# A minibinder for a PIN ribonuclease toxin, swap by swap

How does a small protein grip a surface that mixes oily side chains, charged groups and exposed backbone? Covering nonpolar atoms is generally favorable, but polar atoms stripped of water need new partners. That is the problem posed by the helices and loops of this site on a PIN ribonuclease toxin from Actinomycetes.

Target sequence: MLLDTHVLLWSLNGARKVSQRLIGVVNSERPVFFSAVSIVEIAIKSQRGTLPDMGDLVPHLQLAGFVELTLDSASAQEMSRFGGLARHDPFDRMLVGQAAAHKLNFETADHTLLSLGMPFIYDATQ

Starting binder: MINMRLYRLLLALAKDDEQREIAEVLAKAGEEILEVAEKDNSKETIAKKVDEIIAKNLGSSKTKEKRKPHYDPLVKILFFVN

Computed backbone of the complex, before any changes:
């Protein structure tokens, strides 16, 4: 599975917003991915003051057993299949494209993404 | 419940058996720390709560210098509660 940016951070700190279903999967031995796109999002938003400075987050995620997923051209091309997201946050568009290209379940709390009705997009709060 | 991702992180950073004990205590106390952080997520308040949990479970005689690197990643991540 691929976690969106906020779900990734909530899964690591144990925030109550993450459902017991998702916590059970995150605590399992199954591979849980984070995207390089989420690292870019955190860096940009931290510089703008809309997220706190997370420090050396990538080494900590890897020590916690999360697996990095890089952004490639195949993932970027998959974004074109989701034209309904043209006006959405570019980070969300890239994450959805990555999940589709890699055939990963995508966990998010974003109601706009959930409303797309895509079979691979799951509600992280349920 | 134990937060296995936080536990793995803290174990990987642990340098001795005392820090490994601290890792287990903190990974089990995630809910208690988050309850405090939701009201005041300053680094000082979270660090104070972390120290209280360690003292309560393992006694107050442990070295503070060796423990601080352990919960520094926790404090930074727990600062993000919303």
């Amino acid at each position: 599975m691929l976690l969106d940016t906020h779900v990734l951070l909530w899964s690591l700190n144990g925030a109550r917003k993450v459902s017991q279903r998702l916590i059970g999967v995150v605590n399992s031995e199954r591979p849980v991915f984070f995207s390089a796109v989420s690292i870019v999002e955190i860096a940009i938003k931290s510089q703008r003051g809309t997220l706190p400075d997370m420090g050396d987050l990538v080494p900590h995620l890897q020590l916690a057993g999360f697996v990095e997923l890089t952004l490639d051209s195949a993932s970027a091309q998959e974004m074109s299949r989701f034209g309904g997201l043209a006006r959405h946050d570019p980070f969300d568009r890239m994450l959805v494209g990555q999940a589709a290209a890699h055939k990963l379940n995508f966990e998010t709390a974003d109601h706009t993404l959930l409303s797309l009705g895509m079979p691979f997009i799951y509600d992280a709060t349920q | 419940m134990i937060n296995m991702r936080l536990y793995r992180l803290l174990l990987a950073l642990a340098k001795d058996d005392e820090q490994r004990e601290i890792a287990e205590v903190l990974a089990k106390a995630g809910e208690e720390i988050l309850e405090v952080a939701e009201k005041d997520n300053s680094k000082e308040t979270i660090a104070k709560k972390v120290d209280e949990i360690i003292a309560k479970n393992l006694g107050s005689s442990k070295t503070k210098e060796k423990r601080k690197p352990h919960y520094d990643p926790l404090v930074k991540i727990l600062f993000f509660v919303n």

All structures here are models, and every verdict on binding is predicted from a computed interface rather than measured. Each design is made from, and compared with, the best so far, called the parent.

## Met4Gln/Leu34Asn

What happens when amides replace nonpolar side chains in the binder's first and second helices?

Result: Predicted affinity is lower, so the starting binder remains the parent. There, Met4 rests against target Asn27, and Leu34 against target Asn13 and Gly14. The variant cannot be placed reliably, so lost packing is only a possible cause.

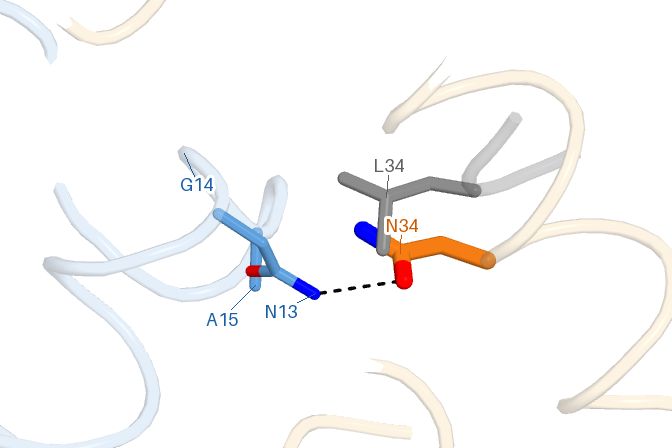
Leu34Asn beside target Asn13, Gly14 and Ala15, with the old side chain gray, the new one orange and target residues blue. Here and below, any dashes link polar atoms that lie close in one sampled model; some don't hold up in repeat predictions, and the text doesn't count them.

## Glu35Asp/Phe79Ser

What comes of a shorter acid in helix 2 and a serine for a ring in helix 4?

Result: Predicted binding is greatly improved, and this design becomes the parent. Where Glu35 only grazes target Arg16, Asp35 forms a salt bridge. Ser79 settles against target Pro52, which the phenylalanine hardly meets. Smaller side chains may suit the spacing, though neither swap can be credited alone.

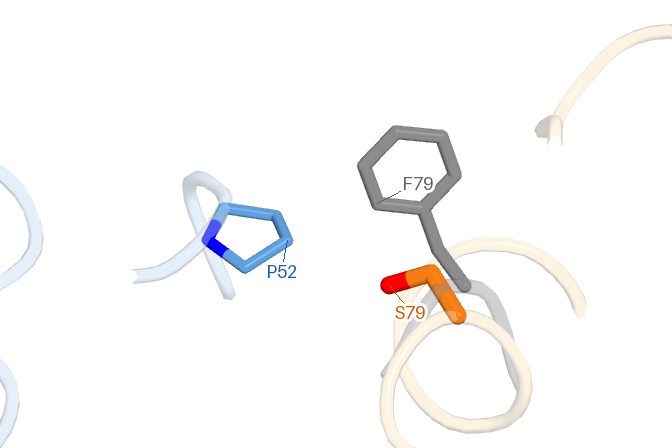
Phe79Ser beside target Pro52.

## Leu6Gly/Glu31Leu

How does the binder fare when helix 1 loses a leucine and helix 2 gains one?

Result: The pair is predicted to be very damaging. Leu31 cannot keep the glutamate's salt bridge to target Arg16, and binder Asn3 loses its hydrogen bond to the backbone of target Leu12. Position 6 makes little contact either way, but glycine may loosen its helix.

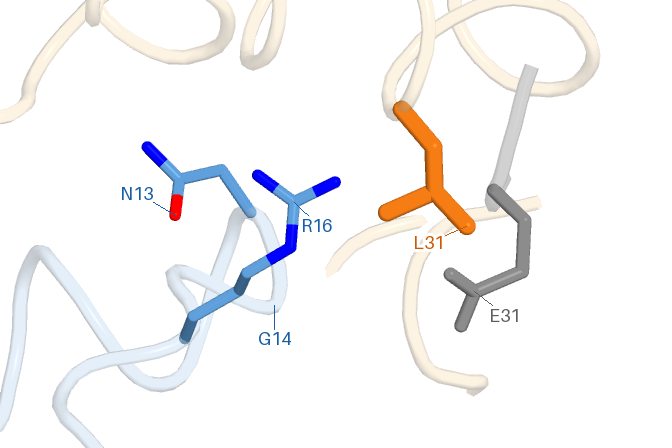
Glu31Leu near target Asn13, Gly14 and Arg16.

## Leu6Ile/Leu78Ile

Does it matter where the side chain branches at these positions in helices 1 and 4?

Result: Predicted binding is reduced. Both isoleucines lean on target Asn13, whereas the leucines only brush the target, and binder Arg8 leaves target Gly65. These contacts do not clearly explain the decline.

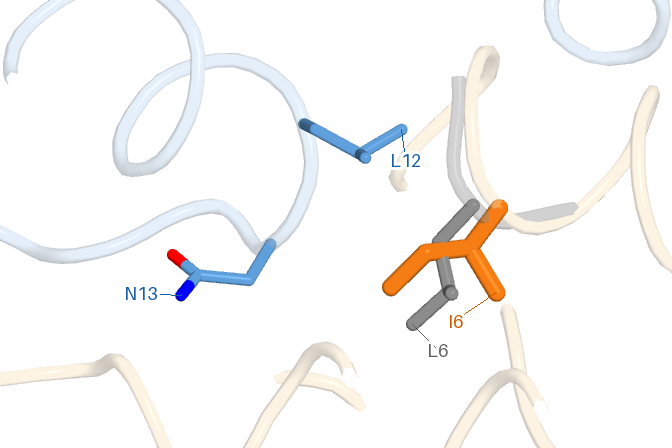
Leu6Ile beside target Leu12 and Asn13.

## Met1Gln/Ala12Gly

What about a polar first residue and one less methyl group in helix 1?

Result: Predicted affinity is higher, and both swaps pass into the parent. Gln1 gives up faint contacts with target Gln20 and Ile23, while Gly12 retains little of alanine's packing against target Leu63. No new contact accounts for the gain.

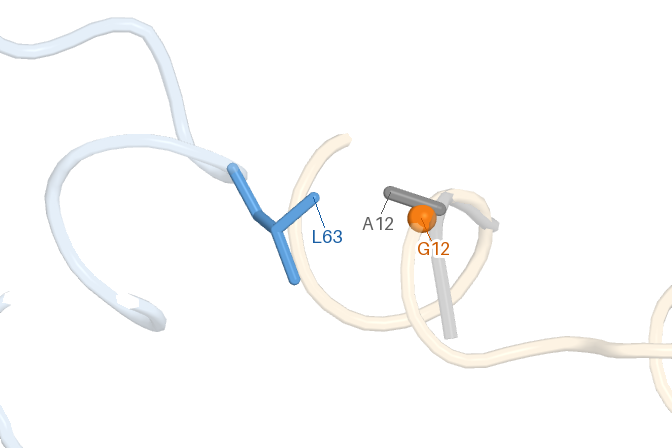
Ala12Gly beside target Leu63.

## Leu34Asn/Phe80Leu

What follows from an amide in helix 2 and a leucine in the C-terminal loop?

Result: The swaps are predicted to weaken binding sharply. Asn34 hydrogen-bonds to the backbone of target Asn13, but Leu80 loses the phenylalanine's contacts with target Leu51 and Trp10. Leucine probably fills this largely nonpolar pocket less fully than a ring. Binder Lys76 also loses its salt bridge to target Asp53.

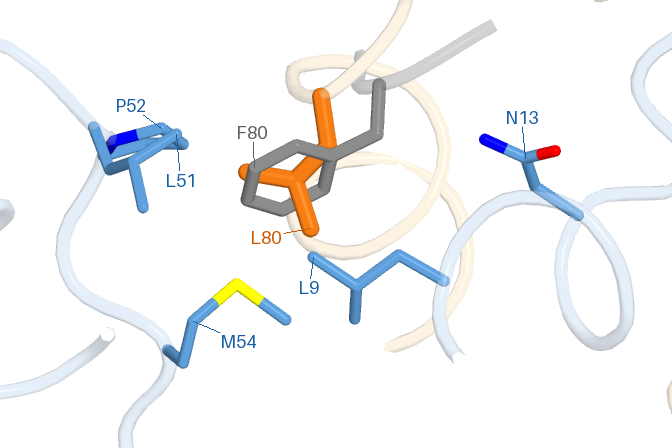
Phe80Leu among target Leu9, Leu51, Pro52 and Met54.

## Arg5Trp/Asp35Tyr

Can aromatic rings stand in for charges in helices 1 and 2?

Result: Predicted affinity is far lower, and no dependable bound arrangement emerges. In the parent, Arg5 hydrogen-bonds to the backbone of target Val26, Ala64 and Gly65, while Asp35 pairs with target Arg16. Tryptophan presumably cannot match arginine's fan of donors, and tyrosine lacks aspartate's charge.

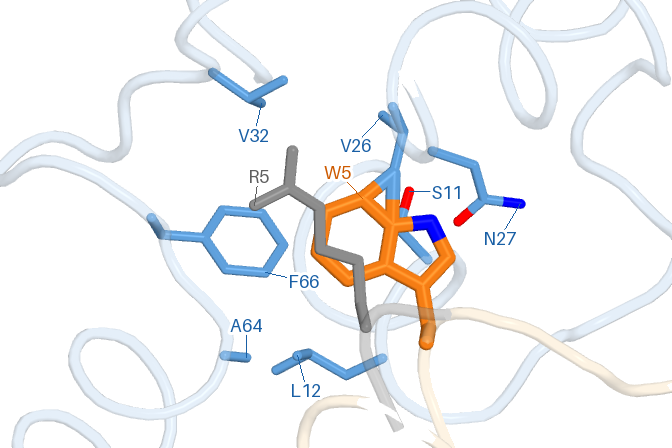
Arg5Trp near target Val26, Val32, Ala64 and Phe66.

## Leu9Arg/Leu34Val/Glu38Gln

What if helix 1 gains a charge while helix 2 loses one and has a leucine shortened?

Result: Predicted binding is much reduced, with the binder's placement uncertain. The parent's Leu9 lies against target His60, Leu63 and Ala64, where burying a charge is probably costly. Leu34's contact with target Gly14 and Glu38's salt bridge to target Arg16 are also at stake.

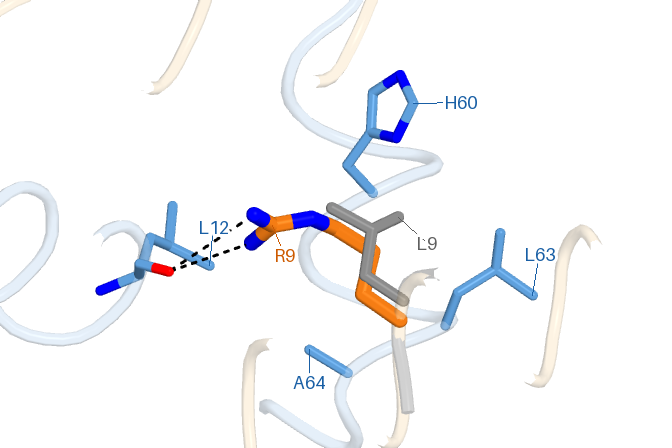
Leu9Arg near target His60, Leu63 and Ala64.

## Asp35Leu/Glu38Ser

What is the effect of neutralizing two acids a turn apart in helix 2?

Result: This is predicted to be severely damaging. Both acids form salt bridges with target Arg16, and neither replacement keeps a steady contact. Binder Glu31 loses its own bridge too, suggesting that the cost comes from leaving this arginine without an acidic partner.

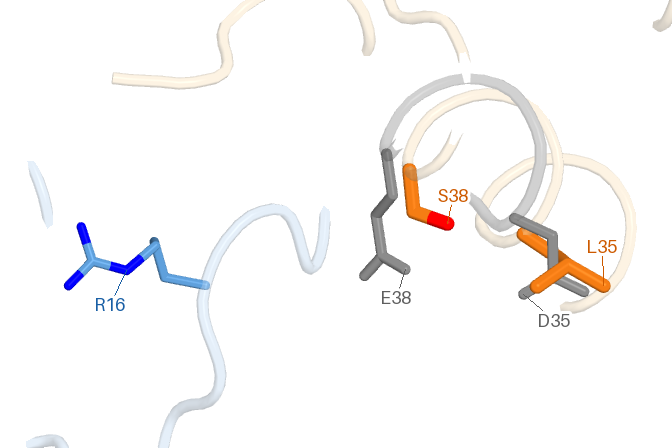
Asp35Leu/Glu38Ser near target Arg16.

## Ile2Trp/Leu9Phe

How do larger, aromatic side chains fare in the N-terminal loop and helix 1?

Result: Predicted affinity is much lower. Trp2, like isoleucine, scarcely reaches target Asn27. Phe9 keeps target His60 but trades target Leu63 and Ala64 for Leu12 and Met54. Binder Leu13 also loses target Leu63, so the ring may be displacing the helix.

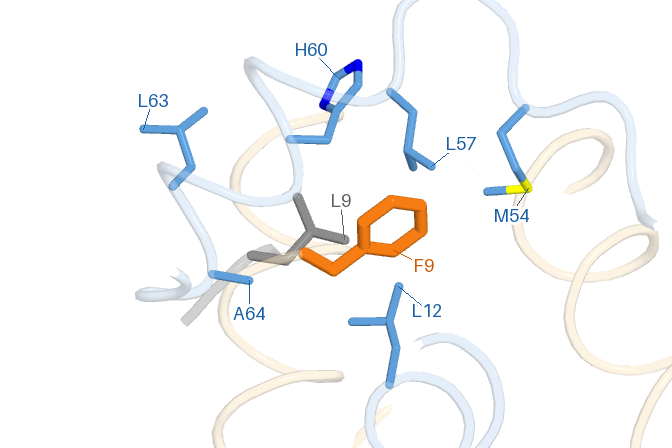
Leu9Phe among target Leu12, Met54, His60, Leu63 and Ala64.

## Met4Lys/Arg5Leu/Lys76Phe

What if a positive charge moves one place along helix 1, and another gives way to a ring in helix 4?

Result: The combination is predicted to weaken binding greatly, and it yields no trustworthy model of the complex. Leucine cannot donate Arg5's side-chain hydrogen bonds, nor can phenylalanine reproduce Lys76's salt bridge to target Asp53. Either could matter, as could disturbing Met4's contact with target Asn27.

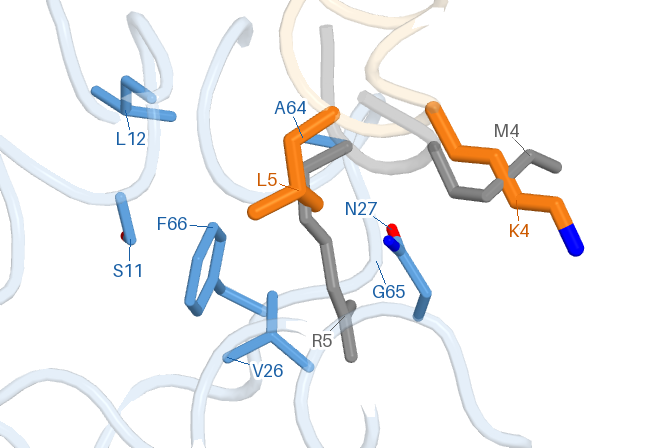
Met4Lys/Arg5Leu near target Val26, Asn27, Ala64 and Gly65.

## Glu38Asp/Lys76Ile/Val81Trp

What does a shorter acid in helix 2 do alongside a more hydrophobic C-terminal region?

Result: Predicted binding is strongly reduced. Asp38 still pairs with target Arg16, and Trp81 touches target Ala15 as valine does. Ile76 stays against target Met54 but forfeits the salt bridge to target Asp53, a plausible cost. Binder Ser79 also leaves target Pro52.

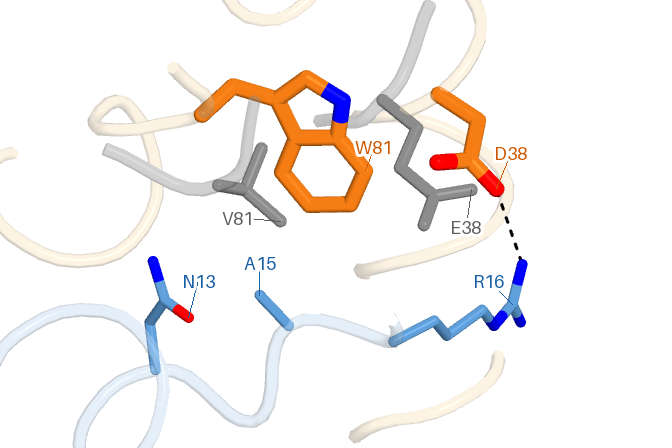
Glu38Asp/Val81Trp near target Asn13, Ala15 and Arg16.

## Leu9Arg/Glu38Asp

How does arginine at position 9 behave when position 38 stays acidic?

Result: Predicted affinity is again far lower, and the bound position is unresolved. Since aspartate can still pair with target Arg16, suspicion falls on putting a charge where the parent's leucine meets target Leu63 and Ala64. Neither swap is tested alone, however.

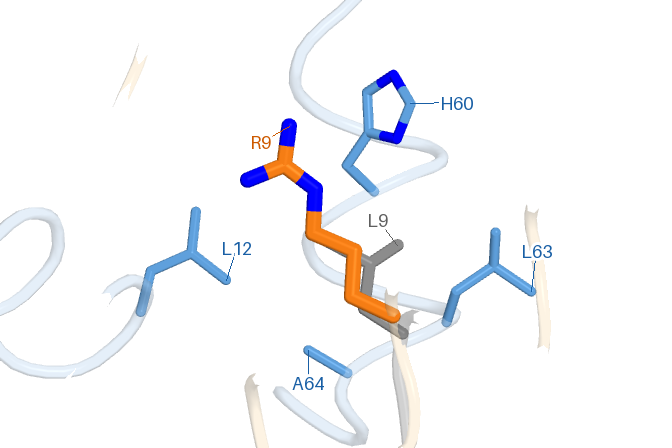
Leu9Arg with target Leu12, His60, Leu63 and Ala64.

## Met4Ile/Glu31Pro/Lys76Arg

What comes of isoleucine in helix 1, proline in helix 2 and arginine in helix 4?

Result: The trio is predicted to be advantageous and enters the parent. Arg76 keeps lysine's contacts with target Asp53 and Met54 and adds a hydrogen bond to the Asp53 backbone, perhaps because its broad head can serve several acceptors. Ile4 gains a backbone hydrogen bond to target Asn27, as does binder Ile2. Pro31 trades a salt bridge for packing against target Arg16, which remains paired with binder Asp35. The contributions cannot be separated.

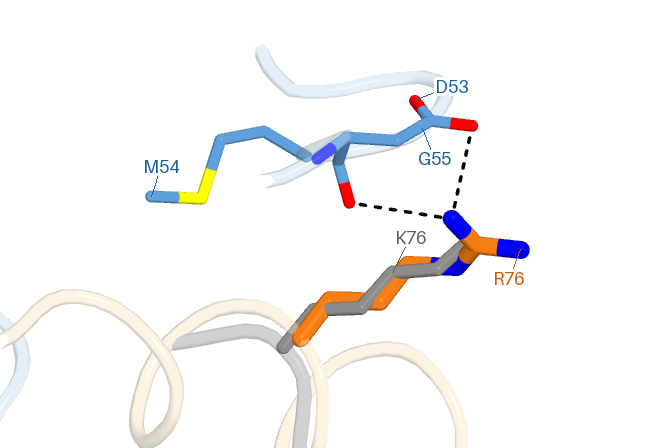
Lys76Arg beside target Asp53, Met54 and Gly55.

## Leu34Thr/Pro73Thr

Can threonine take over two nonpolar positions in helices 2 and 4?

Result: The swaps are predicted to weaken binding. Thr34 keeps leucine's contacts with target Asn13 and Ala15, but Thr73 only skims target His60, against which proline sits. Binder Arg76 loses its hydrogen bond to the target backbone, so helix 4 may be less well seated.

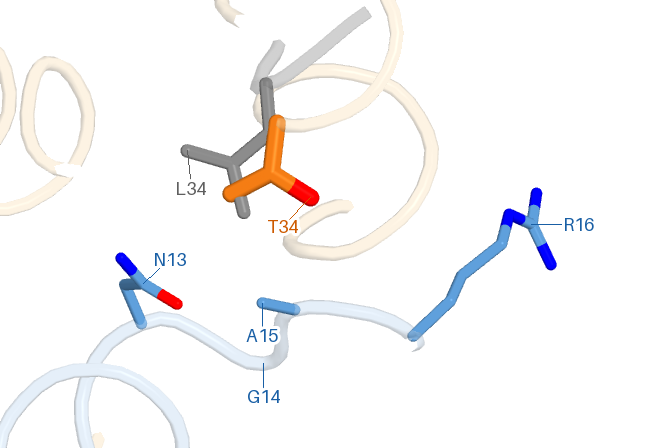
Leu34Thr beside target Asn13, Gly14, Ala15 and Arg16.

## Arg5Lys/Leu6Glu/Phe80Met

What happens with lysine and glutamate in helix 1 and a flexible methionine in the C-terminal loop?

Result: Predicted binding is greatly reduced. Lys5 keeps the charge but loses arginine's hydrogen bonds to the target backbone. Met80 misses target His6 and Trp10, both touched by the ring, while position 6 remains peripheral. Matching charge or hydrophobicity is apparently insufficient without matching shape.

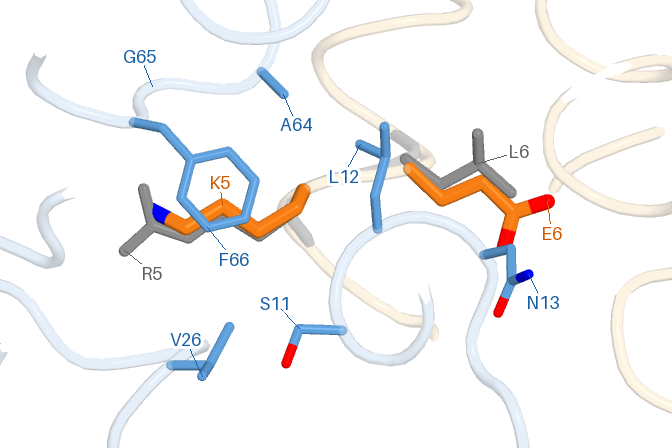
Arg5Lys/Leu6Glu near target Leu12, Asn13, Val26, Ala64 and Gly65.

## Leu9Pro/Gly12Ile/Ile77Ala

How does the binder respond to proline and isoleucine in helix 1, with alanine in helix 4?

Result: The set is predicted to be highly damaging, leaving no convincing bound model. Proline may distort the helix facing target Leu63, and Ile12 may crowd it. Ala77 offers less surface than the isoleucine that lies against target Leu12 and Asn13.

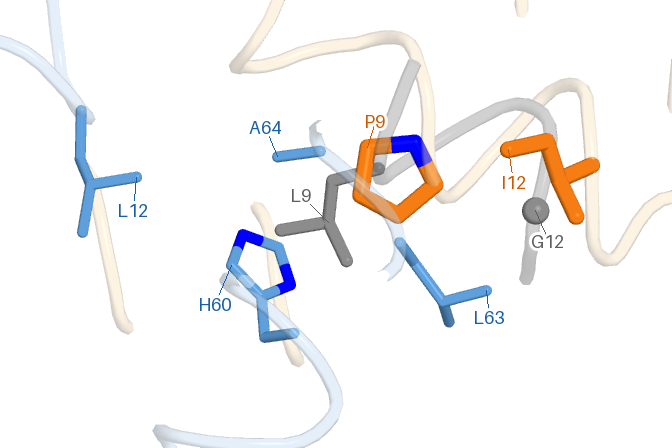
Leu9Pro/Gly12Ile near target His60, Leu63 and Ala64.

## Gln1Tyr/Arg5Met/Gly30Thr

What about tyrosine at the N-terminus, methionine in helix 1 and threonine in helix 2?

Result: Predicted affinity is much lower. Tyr1 gains packing against target Ile23, and position 30 still just grazes target Asn13. Met5 lies against target Val26, Ala64, Gly65 and Phe66 without arginine's hydrogen bonds, suggesting that packing alone cannot replace them.

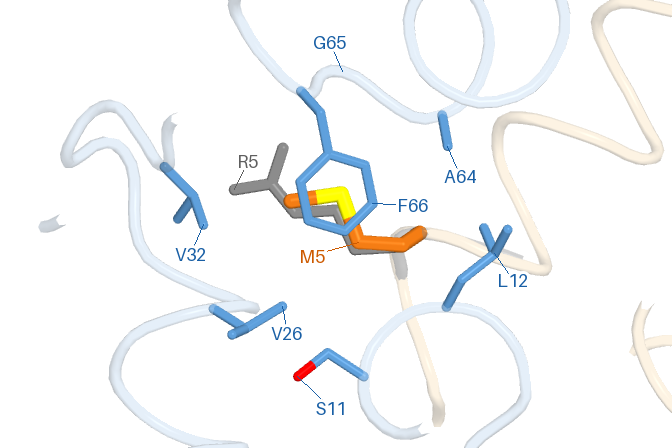
Arg5Met among target Val26, Ala64, Gly65 and Phe66.

## What this target wants from a binder

The best design combines Glu35Asp/Phe79Ser, Met1Gln/Ala12Gly and Met4Ile/Glu31Pro/Lys76Arg, and its predicted affinity is far higher than the starting binder's.

Final sequence: QINIRLYRLLLGLAKDDEQREIAEVLAKAGPEILDVAEKDNSKETIAKKVDEIIAKNLGSSKTKEKRKPHYDPLVRILSFVN

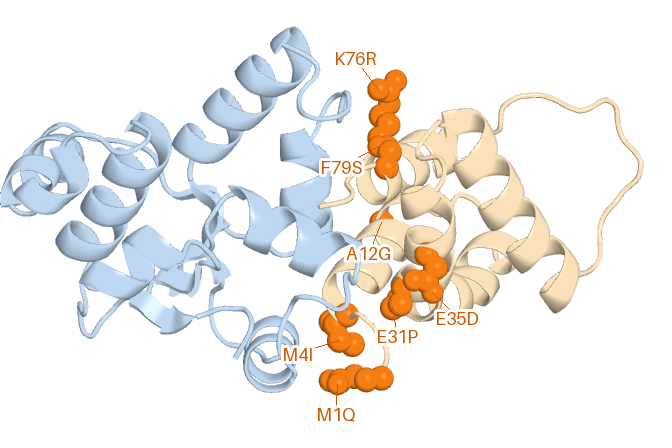
The final complex, with the target pale blue, the binder pale orange and side chains that differ from the start as orange spheres.

Because swaps always come in groups, each position's needs are inferred. The predictions favor arginine at binder position 5, donating hydrogen bonds to the backbone of target Val26, Ala64 and Gly65. They favor leucine at position 9 against target His60, Leu63 and Ala64, and phenylalanine at position 80 among target His6, Leu9, Trp10, Leu51, Pro52 and Met54.

Around these anchors, the models prefer complementary charges: binder Asp35 for target Arg16, and a base at position 76, arginine in the best design, for target Asp53. Binder Leu34, Pro73 and Ile77 add nonpolar packing, and a small serine suffices at position 79.

The predictions disfavor designs that replace binder Arg5 (even with lysine), put a charge, ring or proline at position 9, remove the ring at position 80, or leave target Arg16 or Asp53 without an oppositely charged partner.